The target is an alkyl sulfatase C-terminal domain-containing protein from Bacillaceae, possibly just one domain of it: MQDWMKYFVEKLNRKESLKPLLRNASLSLVLTCQNESYYMELKNNRFSWRRMKDDDNPDIWLTGDMTSISLVMEGEFLLRKAKKNGSIQLEGSLRKILLLESLFFLSRSRSVPHTG

The starting design is a 93-residue minibinder: MKKKKEEKKKGKEEAEKEFEKVMEELEKEYDRHMEEFRKEARRILESKDDDDEDEVAREFEKVEYEAALDLVEVRLKFEDAEMEYAEKLEELD

The predicted pose of the binder on its target:
Amino acid sequence: MQDWMKYFVEKLNRKESLKPLLRNASLSLVLTCQNESYYMELKNNRFSWRRMKDDDNPDIWLTGDMTSISLVMEGEFLLRKAKKNGSIQLEGSLRKILLLESLFFLSRSRSVPHTG
Amino acid sequence: MKKKKEEKKKGKEEAEKEFEKVMEELEKEYDRHMEEFRKEARRILESKDDDDEDEVAREFEKVEYEAALDLVEVRLKFEDAEMEYAEKLEELD
């Protein structure tokens, strides 16, 4: 899980086409998968990650199994659709959820994203 | 006193309904931009020869960047709507 997190965050930070979405934005989320919880943060135009602390209060809570989490984070399936069909648990304000969704959606390789 | 309190409560309920309507319309605008991106991405990948990977990458990256700019514009509208709602609630207090 940690190796995948490191790779994913590095991918987000490298991708030039995402820079307009990173600029002047703030976002924090806790990702829970396989009984592990990670805190991810967009601040100063850059993503970072660490293990969750008990007193964390993120903008978004995202929980799911590894298959569902991989699909949404790699942009293969939209966050809101995954929440609607029950494959993930997702809590947060609409604006923050849409920012996160757009970052995941545009982070994928050159392909047509799955519509769900 | 009950009349004044009820008028303030009714005003806050009306402001909330208008805010929710605006948020719904902005979500639809966001979805339209996402769909526009999907159509452009499909066009590029289906119309390109596999032998010119550098040109496909450049064109795809341009479309991604344009989509990101469109979504930033929607985000700014969300921020404006949230600010207007907060100001309206403050006026009703």

The binder lays two helices across the target. The site combines nonpolar residues (P20, L21, L94, L98, F105, L106) with basic ones (K15, R80, R95) and a loop around R110 and V112. All structures and effects here come from computation, not from experiment. Each mutant is built on and compared with the baseline, the best design so far.

Q: Binder A57, in helix 2, packs against target R110. What does A57I do?

A: Predicted binding is much weaker, and no reliable pose emerges. The branched isoleucine may not fit the space that alanine occupies.

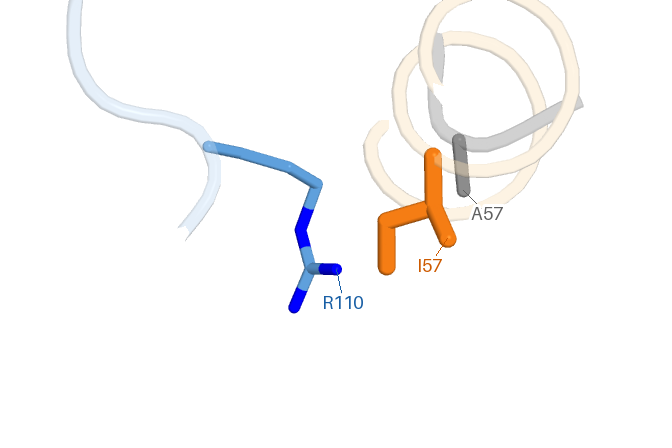
A57I near target R110, with old side chains gray, new ones orange and target residues blue. Dashes in these pictures mark polar contacts in a single prediction; some don't hold up in repeat predictions, and the text doesn't count them.

Q: Binder A41 grazes target V112, A68 rests on P20 and L21, and L69 on P20. How does A41V/A68I/L69F fare?

A: Predicted affinity decreases. V41 makes no lasting contact, F69 keeps P20, and I68 trades L21 for S17, L18 and L106. The added bulk may shift the helices, though no single mutation can be blamed.

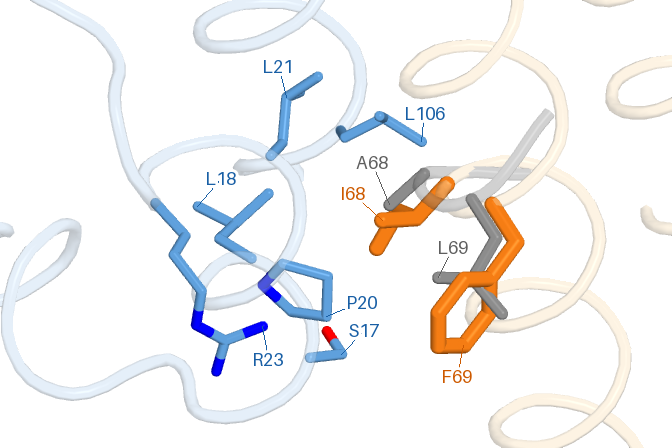
A68I/L69F with target S17, L18, P20, L21 and L106.

Q: Binder E64 forms a salt bridge with target K15 and a hydrogen bond with S17, while E82 pairs with R95. What follows from E64D/E82D?

A: The pair is predicted to be deleterious. Both salt bridges survive, and D64 adds R108 and L106 but loses S17. Glutamate's longer reach may matter at either position.

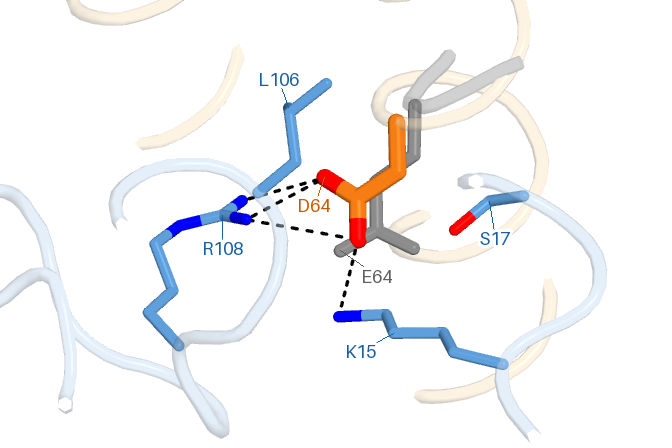
E64D with target K15, S17, L106 and R108.

Q: Binder E79 packs against target R95 and forms a salt bridge with it. What about E79L?

A: Predicted binding is stronger, and this becomes the baseline. L79 still packs on R95, while binder Y65 gains S17 and R75 bonds to the P20 backbone. Leucine probably suits the arginine's hydrocarbon stem, with binder E82 still answering its charge.

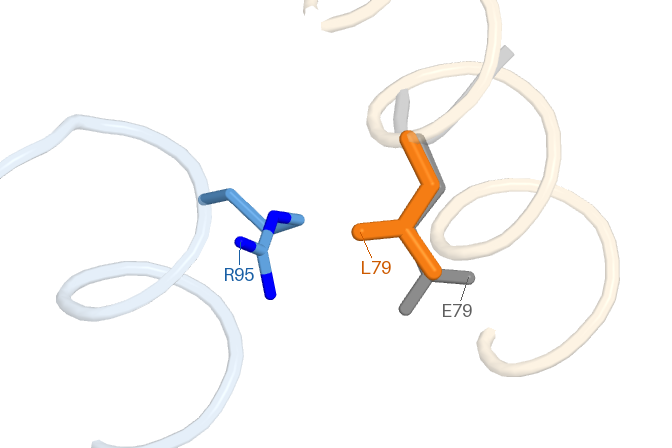
E79L beside target R95.

Q: Binder E82 also lies against target R95, holding that salt bridge. What does E82H do?

A: Predicted affinity decreases sharply. The binder takes a different pose, in which H82 has no steady partner. Mostly uncharged, histidine likely cannot replace the acid facing R95.

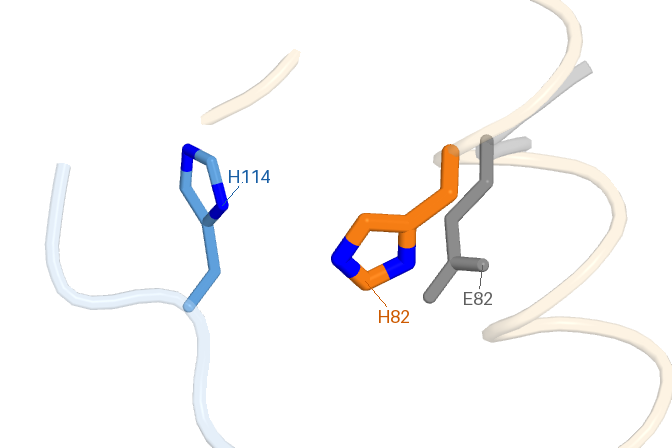
E82H with the two binders superimposed and target H114 drawn.

Q: Binder R42, in helix 1, packs on target V112. How does R42Y compare?

A: It is predicted to be strongly deleterious. Y42 still touches V112, although binder M23 loses L94 and R75 its bond to P20. The local contacts do not explain so large an effect.

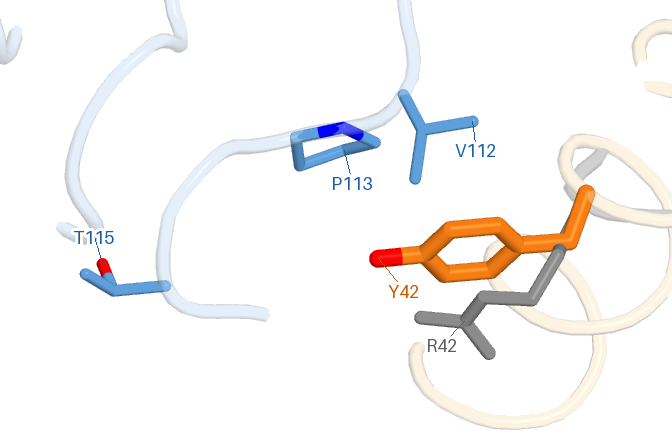
R42Y with target V112, P113 and T115.

Q: Binder F37 sits against target F105 and L106. What happens with F37H?

A: Predicted binding is far weaker. H37 keeps both neighbours, but binder M23 loses L94 and R38 loses F105. A smaller, polar ring probably suits this hydrophobic patch poorly.

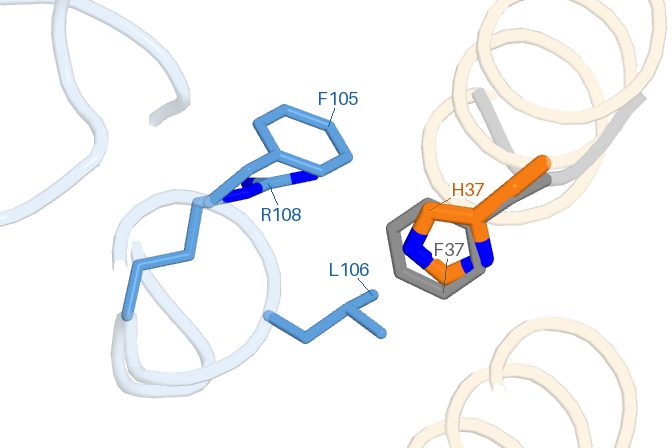
F37H with target F105, L106 and R108.

Q: Binder Y30 packs on target R80, L98 and S102 and hydrogen-bonds to the backbone of the latter two. D31 pairs with R80. What does Y30T/D31S do?

A: Predicted affinity decreases steeply, leaving no trustworthy pose. The short replacements presumably cannot supply the ring's packing, the hydroxyl's reach or the negative charge, but these losses cannot be separated.

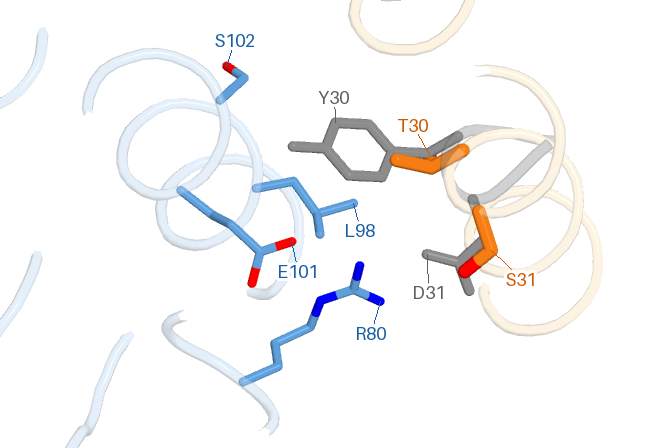
Y30T/D31S laid onto the baseline pose, with target R80, L98, E101 and S102.

Q: Binder F60 packs on target R110, and R75 hydrogen-bonds to the backbone of P20, L21 and R23. What comes of F60I/R75N?

A: The mutant is predicted to be beneficial, and both mutations join the baseline. I60 only brushes S111, N75 packs on R95, and binder V72 gains N24. Removing a positive charge near R95 may help, though neither mutation is tested alone.

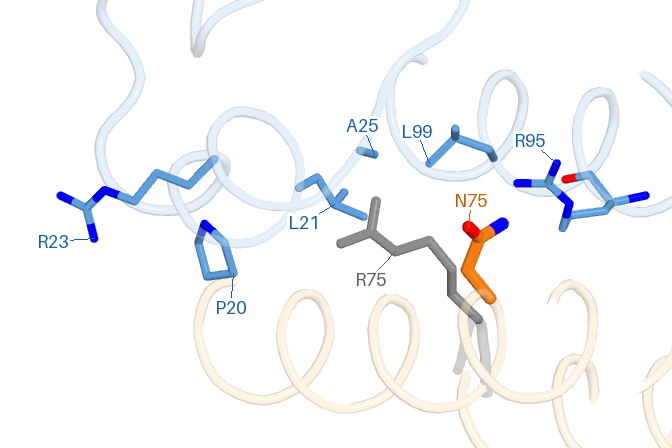
R75N with target P20, L21, R23, R95 and L99.

Q: Binder A68 rests on target P20 and L21, and L79 on R95. How does A68L/L79E fare?

A: Predicted binding is much weaker. E79 hardly reaches R95, L68 trades P20 for L106, and binder L69 and V72 lose P20 too. Leucine may wedge the helix away, but the mutant also undoes the earlier gain at 79.

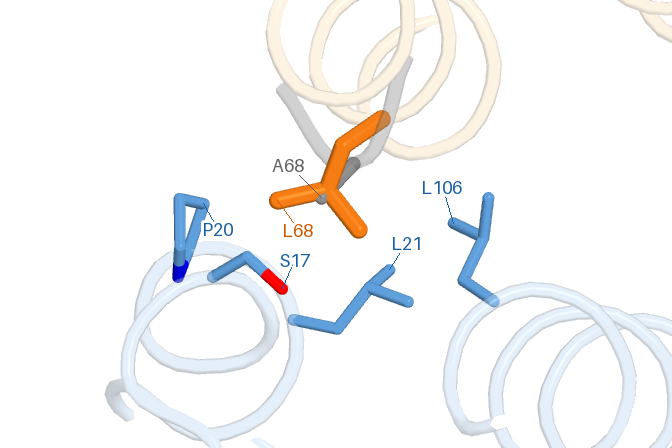
A68L with target S17, P20, L21 and L106.

Q: Binder L45 touches target V112, V72 touches P20, L21 and N24, and N75 touches R95. What does L45A/V72F/N75D do?

A: The combination is predicted to be neutral, so the baseline stays. A45 loses contact, F72 gives up P20, and D75 forms a salt bridge with R95. Gains and losses may cancel, or all may be small.

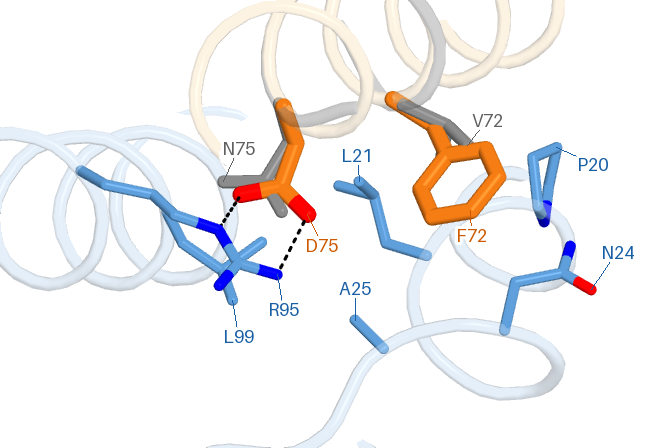
V72F/N75D with target P20, L21, N24, R95 and L99.

Q: Binder R38 skims target L78, F105 and P113. L69 packs on P20, and F78 on L94, R95 and L98. What about R38K/L69N/F78M?

A: Predicted affinity increases, and all three are carried forward. K38 packs on F105, while N69 and M78 keep their predecessors' partners. Binder L71 gains S102, and N75 a hydrogen bond to R95. Flexible methionine may let the helix settle, but the credit belongs to the set.

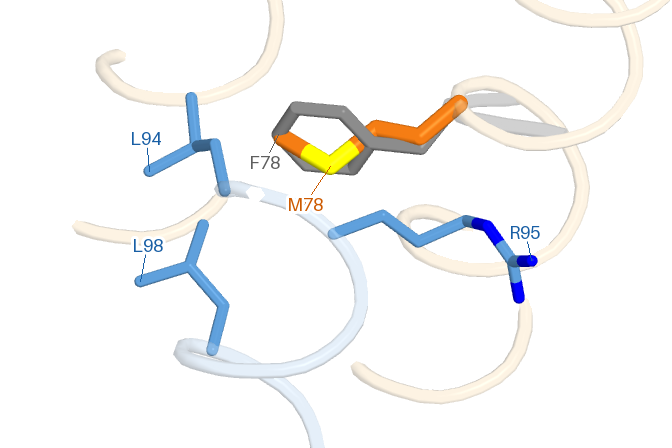
F78M with target L94, R95 and L98.

Q: Binder E27 pairs with target R80 and touches L94, M34 packs on F105, and N75 bonds to R95 and touches L99. What follows from E27V/M34G/N75E?

A: Predicted binding is weaker. E75 gains a salt bridge to R95 but leaves L99, V27 keeps only L94, G34 scarcely meets F105, and binder M78 loses L94. The lost R80 pairing, reduced packing and glycine's poor helix propensity could each contribute.

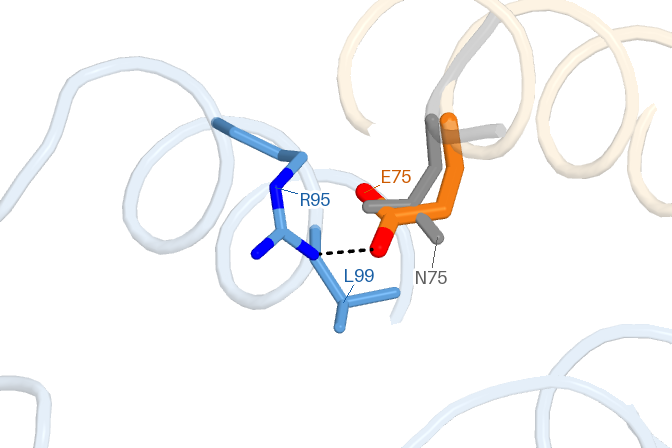
N75E with target R95 and L99.

Q: Binder L26 has no steady contact with the target. What does L26F do?

A: Predicted affinity is about the same, and L26 stays. F26 finds no partner either, which probably explains the tolerance.

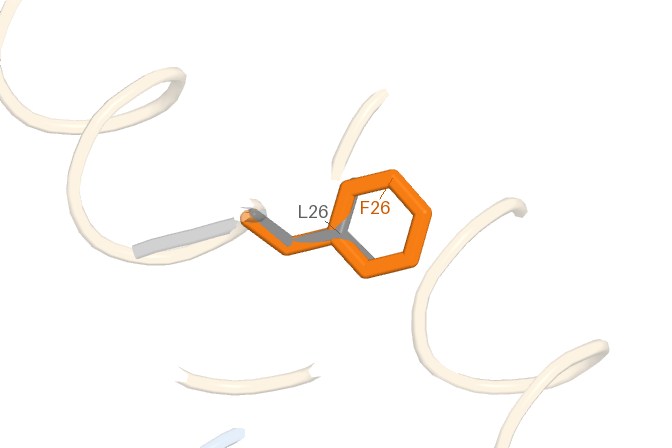
L26F, with no target residue close enough to draw.

Q: Binder L71 packs on target S102. How does L71M compare?

A: It is predicted to be neutral and is not kept. M71 holds S102, and binder A67 gains L106. These similarly sized nonpolar side chains seem interchangeable here.

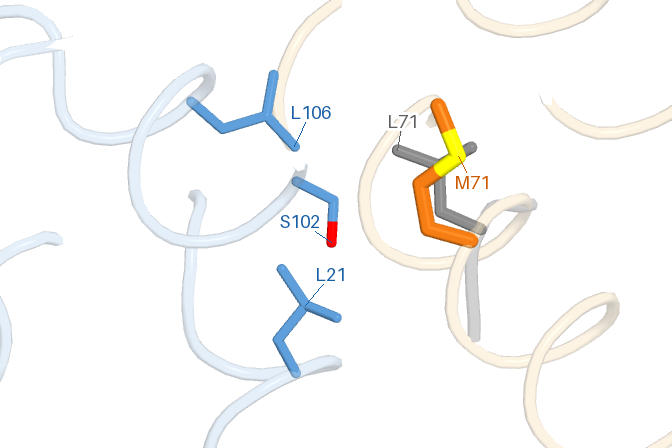
L71M with target L21, S102 and L106.

Q: Binder Y65 packs on target S17 and P20 and hydrogen-bonds to R23. What happens with Y65I?

A: Predicted binding is essentially unchanged, and Y65 remains. I65 keeps only S17, suggesting that the tyrosine's other contacts add little.

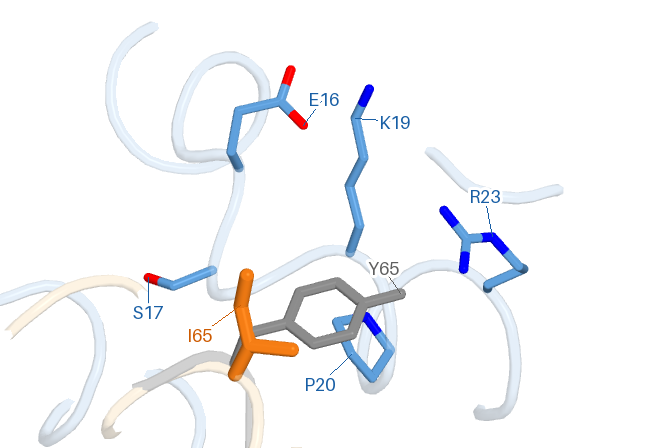
Y65I with target E16, S17, K19, P20 and R23.

The best design carries R38K/F60I/L69N/R75N/F78M/E79L. Its modelled interface is confident, and its predicted binding is much stronger than that of the starting design: MKKKKEEKKKGKEEAEKEFEKVMEELEKEYDRHMEEFKKEARRILESKDDDDEDEVAREIEKVEYEAANDLVEVNLKMLDAEMEYAEKLEELD

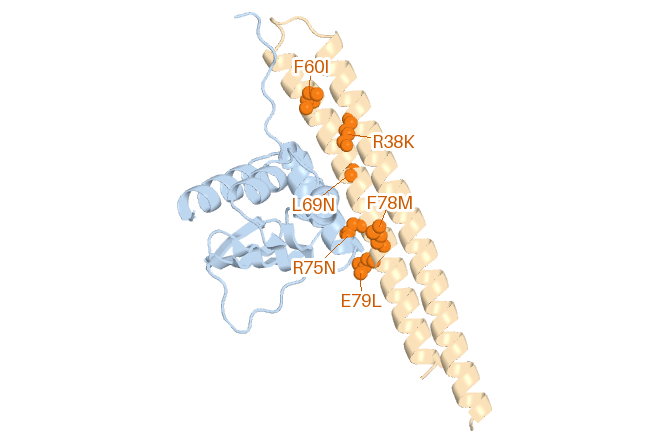
The final complex, with the target pale blue, the binder pale orange and the changed side chains as orange spheres.

The predictions favor a binder that covers the target's hydrophobic patches and places acids by its basic residues. On helix 1, that means F37 against target F105 and L106, with M34 and K38 also on F105. It also means Y30 reaching L98 and S102, with E27 and D31 facing R80, although these three are changed only in combinations.

On helix 2, target R95 is best served by a mix: an acid at binder 82, leucine at 79 and, in the best design, asparagine at 75 and methionine at 78, which also covers L94 and L98. The best design keeps E64 by target K15 and S17, and a small alanine at 68 against P20 and L21. Binder positions 26, 65 and 71 tolerate the replacements tried.

The predictions argue against isoleucine at 57, histidine at 37 or 82, tyrosine at 42 and, less certainly, extra bulk at 68. They also caution against chasing salt bridges: mutants that add one at 75 bring no net predicted gain, while trading the one at 79 for nonpolar packing is predicted to help.